The target is a peptide maturation system acyl carrier-related protein from Eubacteriales.

Target sequence: MDIEKKLKELLKSVVNVDIDSFPEEARKFPLLSARFNVYPHEMMGLYLKVEQAFKIEIPDSAIDDGTFNSFDGILSVVTGALNEK

Starting nanobody, numbered sequentially along the chain: DVQLVESGGGSVQAGGSLRLSCAASGKTSDIDAMGWFRQAPGKEREGVAAGYWNEGSAYYADSVKGRFTVSLDNAENTVYLQMNSLKPEDTALYYCAALRTYGPYSENARSKLYWGQGTQVTVSS

Co-folded model of the target and the binder:
Amino acid sequence: MDIEKKLKELLKSVVNVDIDSFPEEARKFPLLSARFNVYPHEMMGLYLKVEQAFKIEIPDSAIDDGTFNSFDGILSVVTGALNEK
Amino acid sequence: DVQLVESGGGSVQAGGSLRLSCAASGKTSDIDAMGWFRQAPGKEREGVAAGYWNEGSAYYADSVKGRFTVSLDNAENTVYLQMNSLKPEDTALYYCAALRTYGPYSENARSKLYWGQGTQVTVSS
């Protein structure tokens, strides 16, 4: 499974973000922001859909500390959760 | 600082309906999204539905699409889950979750996830 490709597809479908249309540095930028035009309810939807798509449980700490708020952060969370299975 | 109290769980036969409620209290002005998760014995928690304060922003797990509807009442700080056509595999402890955001949205908004204690739904065949 190509985790990065699947995560890019989820960002497009759930929060309407084409991360490849941004500079590479944007992978570390906060998604919950006007820069990406992503709102809190969309982040809750993304959380639900990412858990469903990868069949993982995302730790609350990843939301609380902001790791689940950038492309690279989410990729790190998903990869870590899959390795722990 | 946010308290979530679920209600409406119970036992029902397959094909039946239940409506869950989750009332938020405390520092509720910053709650931006609410949702429902469930956990059956011996299984991992799974997301069921999540919604924003209007109809156009609902997300559903594939297993419940068409049968469950999330809705909310802004005046009451309450989210509902209408569960129709219930199946034995819907048996689980159902948790309400709320996403509180703080800090400037345009710059560096942060989030915290809050959970209720859960309400049991049991569907017998």
């Amino acid at each position: 499974m190509d985790i990065e490709k699947k995560l890019k597809e989820l960002l497009k479908s759930v929060v309407n973000v084409d991360i490849d249309s941004f500079p590479e540095e944007a992978r570390k930028f906060p998604l919950l922001s006007a820069r990406f035009n992503v709102y809190p309810h969309e982040m809750m939807g993304l959380y639900l859909k990412v858990e469903q798509a990868f069949k993982i449980e995302i730790p609350d700490s990843a939301i609380d500390d902001g790791t689940f708020n950038s492309f690279d952060g989410i990729l790190s969370v998903v990869t870590g959760a899959l390795n722990e299975k | 600082d946010v308290q979530l109290v679920e209600s409406g769980g119970g036992s029902v036969q397959a094909g039946g309906s239940l409506r869950l409620s989750c009332a938020a209290s405390g520092k509720t002005s910053d709650i931006d999204a609410m949702g429902w998760f469930r956990q059956a014995p011996g299984k991992e928690r799974e997301g069921v539905a999540a919604g924003y304060w209007n109809e156009g922003s609902a997300y559903y797990a594939d297993s419940v699409k068409g049968r469950f509807t999330v809705s909310l009442d802004n005046a009451e700080n309450t989210v509902y889950l209408q569960m129709n056509s219930l199946k034995p595999e819907d048996t689980a402890l159902y948790y309400c979750a709320a996403l509180r955001t703080y800090g400037p949205y345009s710059e560096n908004a942060r989030s915290k996830l809050y959970w209720g204690q859960g309400t049991q739904v049991t569907v017998s065949s």

All structures and binding outcomes here are computed, not measured.

## Position 113

With p.Leu113Tyr, predicted binding is much weaker than for the starting design, which remains the parent. The binder's Leu113, in CDR3, rests against target Met44, Tyr47 and Ile63, and its backbone hydrogen-bonds to target Asp64. The mutant cannot be placed reliably, but tyrosine may be too bulky for this hydrophobic spot.

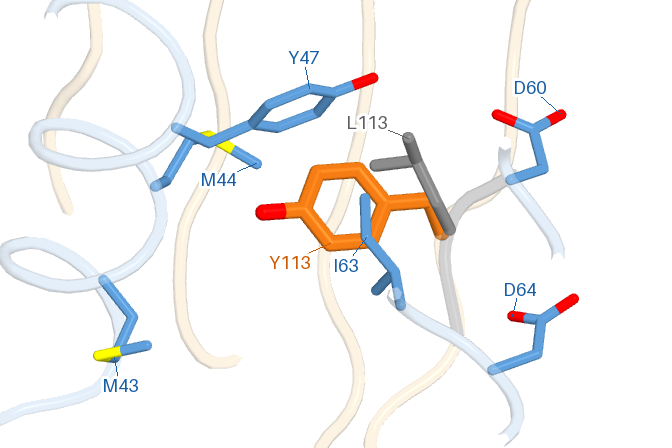
The p.Leu113Tyr site near target Met44, Tyr47, Ile63 and Asp64, with the old side chain gray, the new one orange and target residues blue. Dashes in these pictures mark polar contacts in a single prediction; some don't hold up in repeat predictions, and the text doesn't count them.

## Positions 52 and 111

The edits p.Tyr52Asp/p.Ser111Phe leave predicted binding about the same, and the parent stays. In CDR2, Asp52 keeps tyrosine's contact with target His41 and adds a hydrogen bond. In CDR3, where serine only grazes the target, Phe111 reaches target Leu32, Met43, Ile63, Phe68 and Asn69. Polar losses may offset this, including the salt bridge from binder Lys112 to target Asp64.

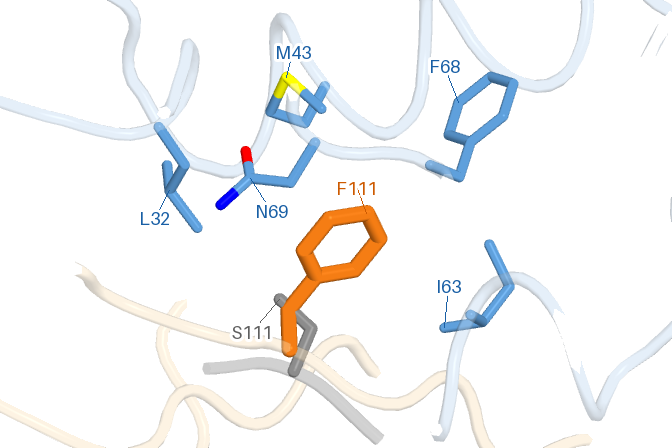
The p.Ser111Phe site with target Leu32, Met43, Ile63, Phe68 and Asn69.

## Positions 57 and 111

Predicted binding is essentially unchanged by p.Ser57Asp/p.Ser111Tyr, and neither edit is kept. Tyr111 occupies the same hydrophobic patch as phenylalanine and hydrogen-bonds to the backbone of target Phe68. However, CDR2's Asp57 gives up most of serine's contact with target His41, and binder Leu113 leaves target Met44, so gains and losses may cancel.

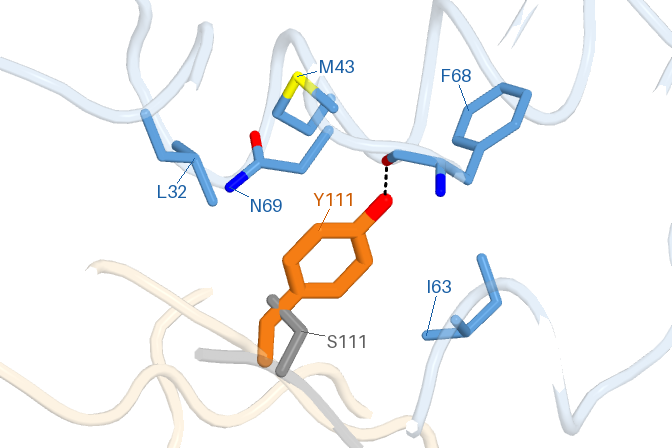
The p.Ser111Tyr site with target Leu32, Met43, Ile63, Phe68 and Asn69.

## Positions 33 and 59

The mutant p.Ala33Arg/p.Tyr59Phe is a far poorer predicted binder and is dropped. In the parent, CDR1's Ala33 sits against target His41 and Met44, and CDR2's Tyr59 against target Val14, Glu42 and Gly45. No dependable model of the complex emerges. A long, charged arginine seems the more disruptive change, but the edits cannot be separated.

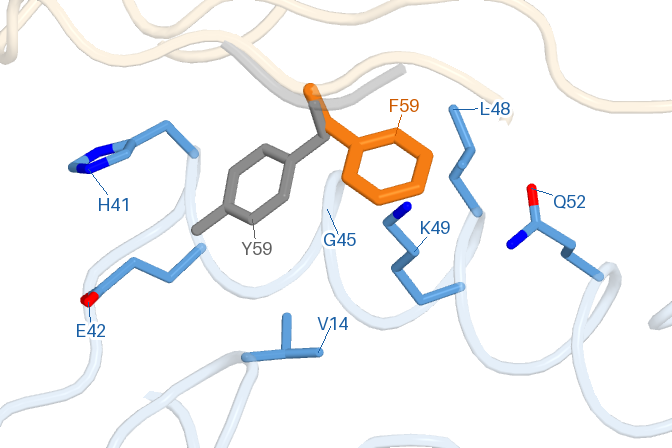
The p.Tyr59Phe site, overlaid on the parent's pose, near target Val14, Glu42 and Gly45.

## Positions 33 and 99

Combining p.Ala33Thr/p.Leu99Val makes predicted binding much weaker, so the parent stands. Binder Ala33 and CDR3's Leu99 meet neighboring target residues, the former His41 and Met44, the latter Pro40. The mutant's placement is uncertain. Shortening the leucine could cost hydrophobic contact, and threonine adds a polar group, but either edit could be responsible.

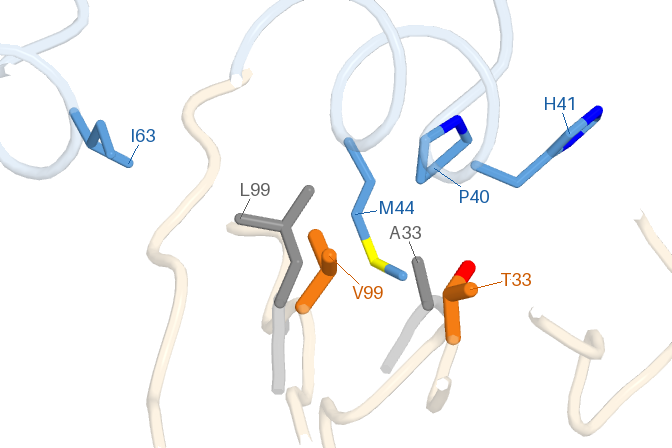
The p.Ala33Thr/p.Leu99Val sites with target Pro40, His41, Met44 and Ile63.

## Position 35

On its own, p.Gly35Glu gives a much poorer predicted binder and is discarded. Gly35, in CDR1, lies just within reach of target Met44. With no trustworthy pose for the mutant, the likely explanation is that glutamate forces bulk and charge against a nonpolar surface.

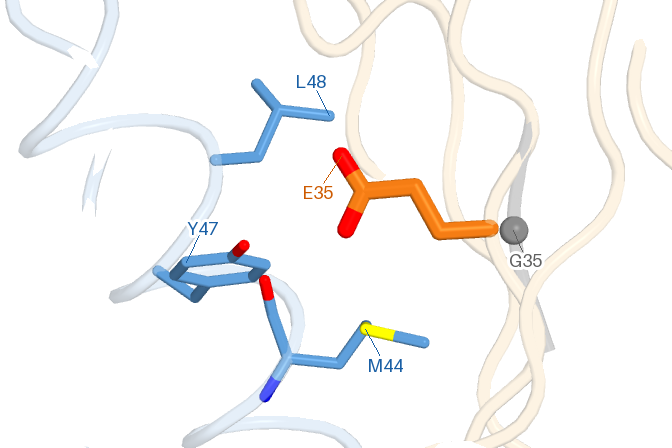
The p.Gly35Glu site, overlaid on the parent's pose, with target Met44, Tyr47 and Leu48.

## Positions 105 and 111

With p.Tyr105Gly/p.Ser111Phe, predicted binding is stronger, and this mutant becomes the parent. CDR3 loses the Tyr105 ring, which lies along target Leu32, Ser33, Ala34 and Tyr39, but Gly105 forms backbone-to-backbone hydrogen bonds with target Leu32 and Ala34. Phe111 settles against target Met43, Ile63 and Phe68, and the backbone of binder Ala109 bonds to target Asn69. Glycine may let the loop fit more closely while phenylalanine anchors it, though neither edit is tested alone.

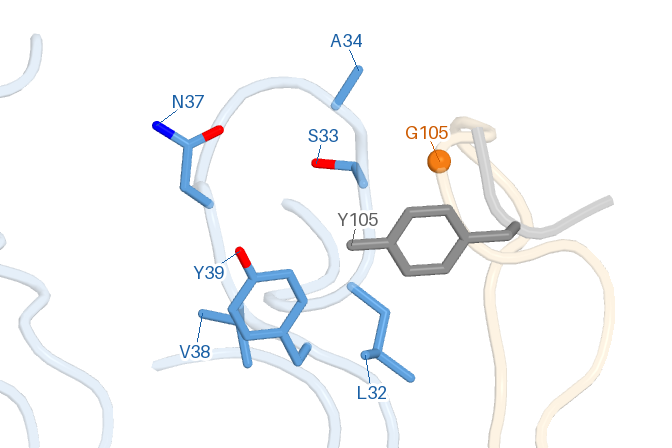
The p.Tyr105Gly site with target Leu32, Ser33, Ala34, Val38 and Tyr39.

## Position 33

The edit p.Ala33Val makes no clear difference to predicted binding and is not kept. Val33 touches target Pro40 and His41, where alanine touches His41 and Met44, and the pose shifts. In the binder's framework, Glu44 and Arg45 gain contact with target Gln52, while Phe37 and Arg45 lose interactions with target Tyr47. The extra bulk seems to be absorbed by trading contacts.

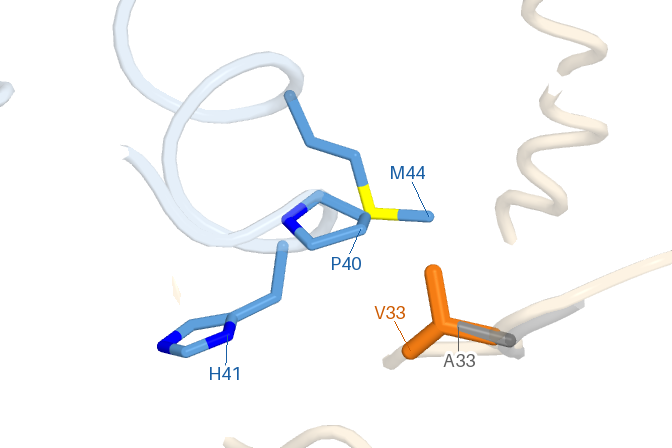
The p.Ala33Val site with target Pro40, His41 and Met44, the parent overlaid on the new pose.

## Positions 101 and 110

The CDR3 mutant p.Thr101Leu/p.Arg110Leu is a poorer predicted binder, and the parent stays. Leu101 meets target Leu32 and Pro40, just as threonine does. Leu110 touches target Asn69 but cannot replace arginine's hydrogen bond to the backbone of target Asp64. Binder Gly105 also loses its bond to target Leu32, so the added hydrophobicity may not repay the lost hydrogen bonding.

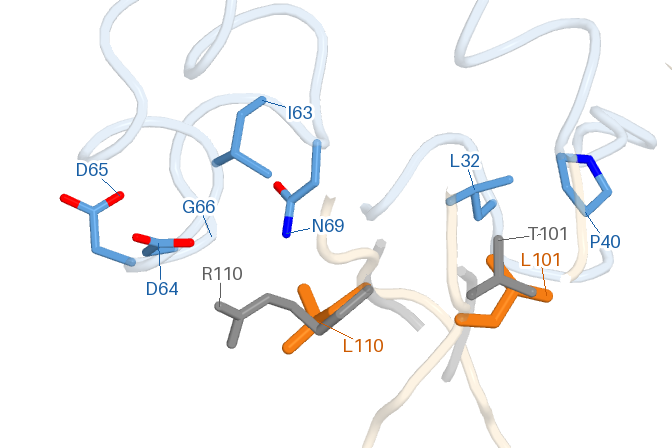
The p.Thr101Leu/p.Arg110Leu sites with target Leu32, Pro40, Asp64, Gly66 and Asn69.

## Positions 52 and 99

Predicted binding is far weaker with p.Tyr52Glu/p.Leu99Lys, and both edits are dropped. In the parent, Tyr52 contacts target His41, and Leu99 now lies against target Met43 and Met44. The mutant finds no credible pose. Burying lysine's charge beside methionines is a plausible cause, though the glutamate may contribute.

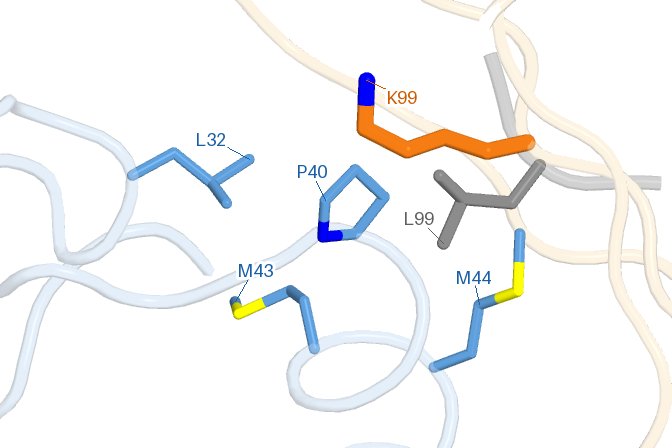
The p.Leu99Lys site with target Leu32, Pro40, Met43 and Met44.

## Positions 32 and 105

The pair p.Asp32Asn/p.Gly105Arg yields weaker predicted binding, leaving the parent in place. CDR1's Asn32 keeps aspartate's contact with target Pro40. Arg105 retains the backbone bond to target Ala34 but exchanges the one to target Leu32 for a bond to the backbone of target Val38. Binder Thr101 also leaves target Leu32, suggesting a looser fit to this target loop.

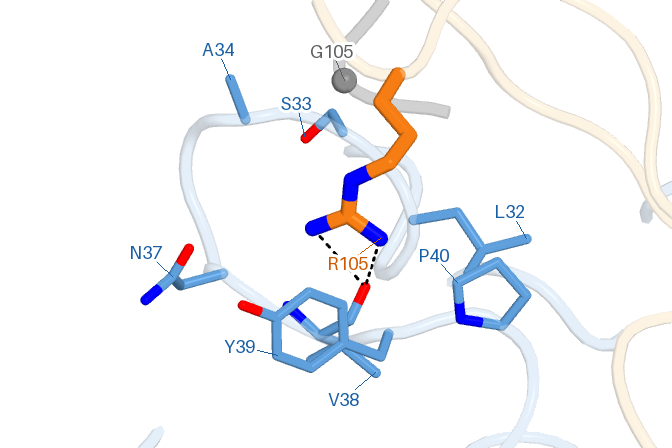
The p.Gly105Arg site with target Leu32, Ala34 and Val38.

## Positions 59 and 101

Introducing p.Tyr59Lys/p.Thr101Asp produces a far poorer predicted binder, which is set aside. The parent's Tyr59 now contacts target Leu48 and hydrogen-bonds to target Gln52, while its Thr101 meets target Leu32 and Pro40. The modelled complex is unreliable. Both edits bring charge to nonpolar neighbors, and lysine might also be repelled by target Lys49.

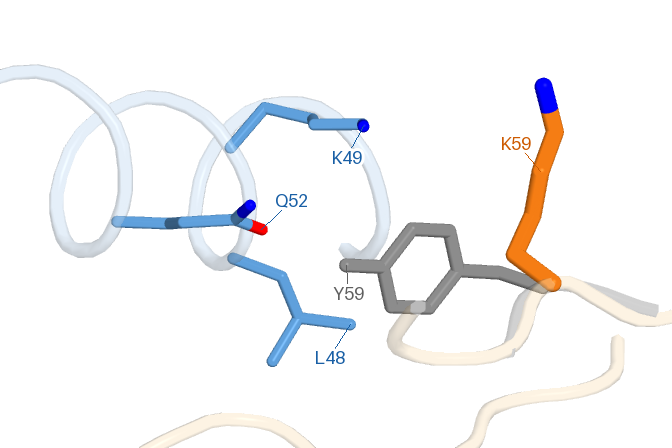
The p.Tyr59Lys site, overlaid on the parent's pose, with target Leu48, Lys49 and Gln52.

## Positions 59 and 104

The mutant p.Tyr59Leu/p.Pro104Tyr is a better predicted binder and takes over as the parent. Leu59 gives up tyrosine's contacts with target Leu48 and Gln52 and only brushes target His41. In CDR3, where proline makes scant contact, Tyr104 lies against target Leu32 and Pro40 and hydrogen-bonds to the backbone of target Val38. Binder Glu107 also reaches target Arg35. The contacts point toward the new ring, but the gain belongs to the pair.

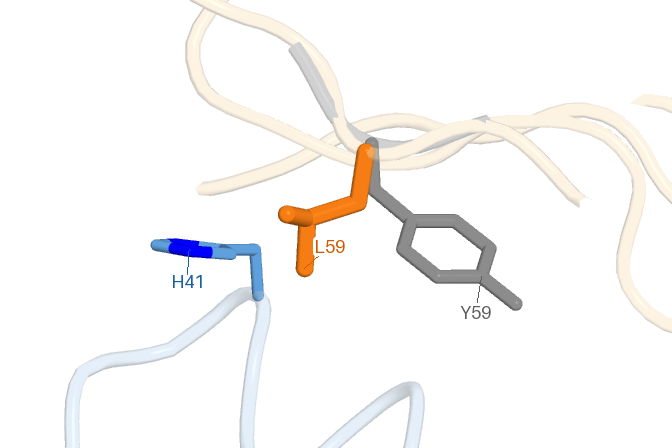
The p.Tyr59Leu site with target His41, the previous parent overlaid on the new pose.

## Positions 97 and 101

With p.Ala97Met/p.Thr101Lys, both in CDR3, predicted binding is weaker and the parent is retained. Met97 reaches target Met44, which alanine hardly meets. Lys101 trades threonine's contact with target Pro40 for contact and a hydrogen bond with target Leu32. Binder Tyr104 loses target Pro40 and binder Glu107 loses target Arg35, so the longer side chains may unsettle the loop.

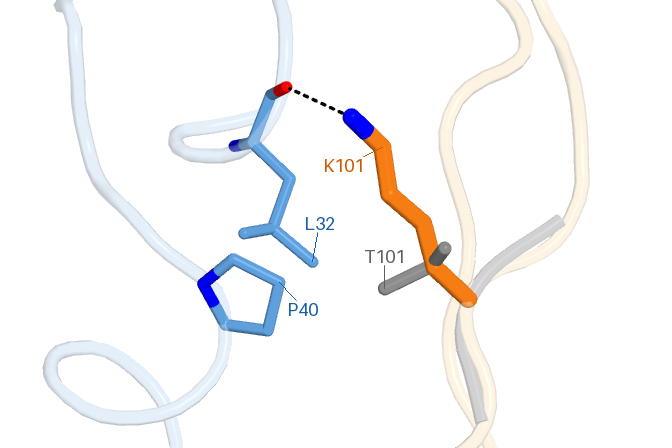
The p.Thr101Lys site with target Leu32 and Pro40.

## Position 33

The single edit p.Ala33Tyr gives a poorer predicted binder and is not carried forward. Tyr33 touches target Pro40 and His41, as alanine does in this parent. Meanwhile, binder Asp32 loses target Pro40, and binder Arg45 loses its hydrogen bond to target Tyr47. A site that tolerates valine may be too tight for a ring.

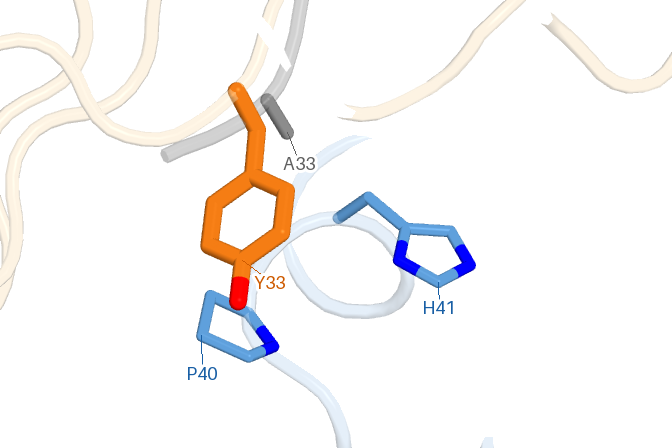
The p.Ala33Tyr site with target Pro40 and His41.

## Position 52

Predicted binding is stronger with p.Tyr52Asp, making this mutant the parent. Asp52 keeps tyrosine's contact with target His41 but loses target Pro40, while binder Leu113 regains target Ile63. These modest changes do not clearly explain the gain. The same edit brings no net benefit earlier alongside p.Ser111Phe, so its value may depend on context.

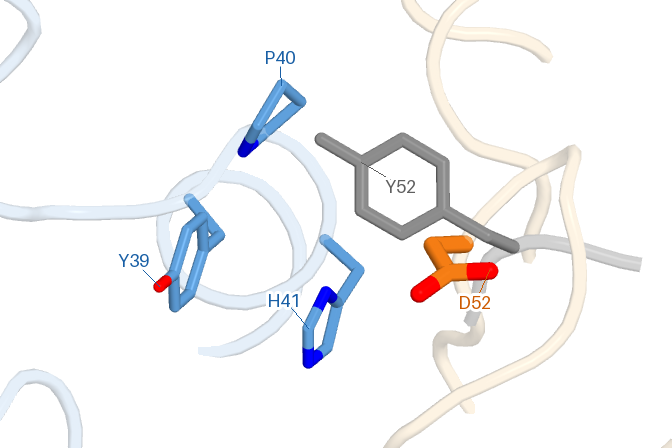
The p.Tyr52Asp site with target Tyr39, Pro40 and His41.

## Position 109

The CDR3 edit p.Ala109Arg leaves predicted binding much weaker and is dropped. Arg109 preserves alanine's contact with target Leu32 and its backbone bond to target Asn69. The losses lie elsewhere: binder Tyr104 parts from target Leu32 and Val38, and binder Leu99 from target Met43. Arginine probably crowds the rest of the loop.

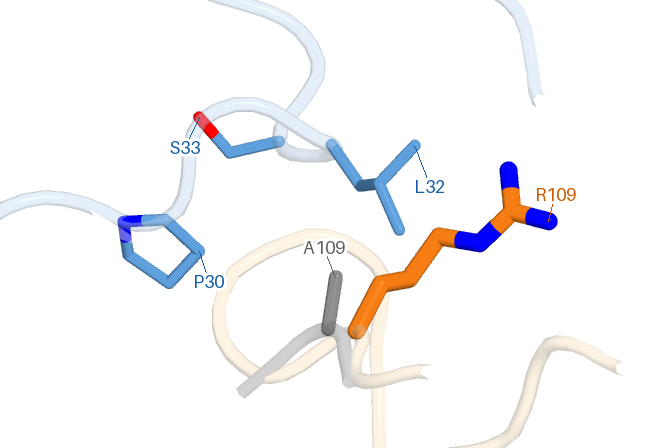
The p.Ala109Arg site with target Pro30, Leu32 and Ser33.

## Positions 52 and 111

Together, p.Asp52Thr/p.Phe111Trp make a better predicted binder, which becomes the parent. Thr52 maintains the contact with target His41. Trp111 keeps phenylalanine's contacts with target Leu32, Met43, Ile63 and Phe68, extends to target Tyr47, and hydrogen-bonds to the backbone of target Phe68. Binder Glu44 and Arg45 also gain bonds to target Glu57. The larger ring plausibly fills the patch better, although threonine's share is unknown.

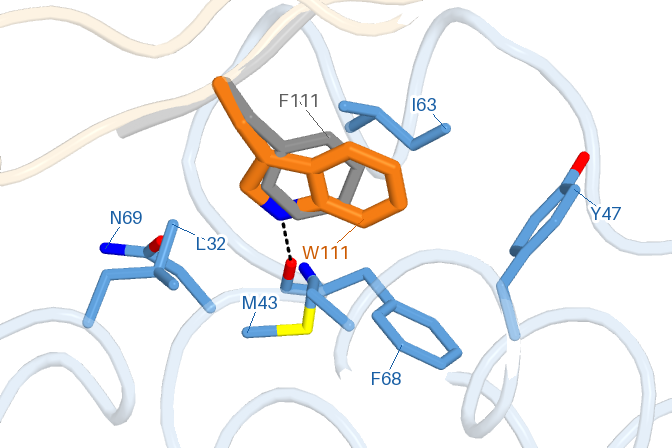
The p.Phe111Trp site with target Leu32, Met43, Tyr47, Ile63 and Phe68.

## Position 111

Under p.Trp111Ser, predicted binding is far weaker, so tryptophan stays. Serine only skims target Leu32, Ile63 and Asp64, forfeiting the ring's hydrophobic contacts and its bond to target Phe68. As a lone edit, this isolates the side chain at 111 as a major contributor to predicted binding in this parent.

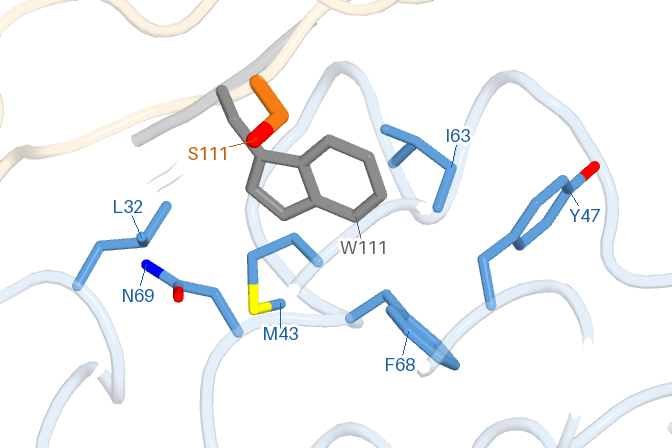
The p.Trp111Ser site with target Leu32, Met43, Tyr47, Ile63 and Phe68.

## What the predictions favor

The best design overall carries p.Tyr52Thr/p.Tyr59Leu/p.Pro104Tyr/p.Tyr105Gly/p.Ser111Trp. It is a far better predicted binder than the start, with a confidently modelled interface.

Final sequence: DVQLVESGGGSVQAGGSLRLSCAASGKTSDIDAMGWFRQAPGKEREGVAAGTWNEGSALYADSVKGRFTVSLDNAENTVYLQMNSLKPEDTALYYCAALRTYGYGSENARWKLYWGQGTQVTVSS

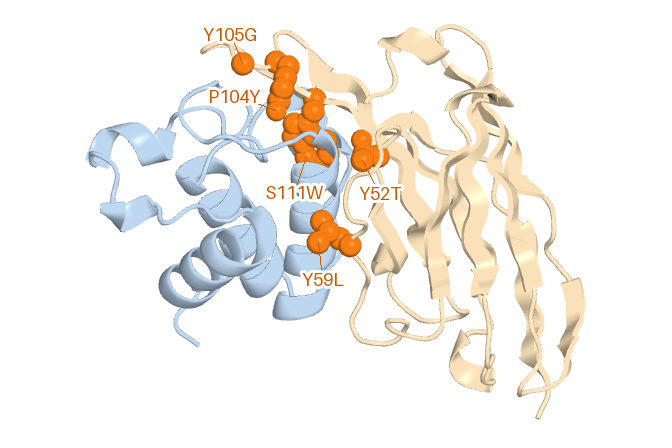
The final complex, with the target pale blue, the binder pale orange and side chains that differ from the start as orange spheres.

The predictions most clearly favor a large aromatic at binder position 111, with tryptophan covering target Leu32, Met43, Tyr47, Ile63 and Phe68. They also favor binder Tyr104 against target Leu32 and Pro40, and binder Gly105 pairing with the target loop's backbone, though each arrives with another edit. Beside target His41, a small polar residue suits binder position 52, and leucine is accommodated at 59.

Around this core, they support keeping the binder's Leu99 and Leu113 on hydrophobic surface, along with Thr101 and Arg110. Binder framework residues Glu44, Arg45, Asp62 and Trp115, never edited, supply polar contacts to target Lys49, Glu51, Gln52, Glu57 and Asp60.

The predictions disfavor bulk or charge at the binder's Gly35 and Ala109, and tyrosine at its positions 33 and 113. Charges at binder positions 99 and 101, next to the target's nonpolar residues, also look risky, though that evidence comes only from paired edits.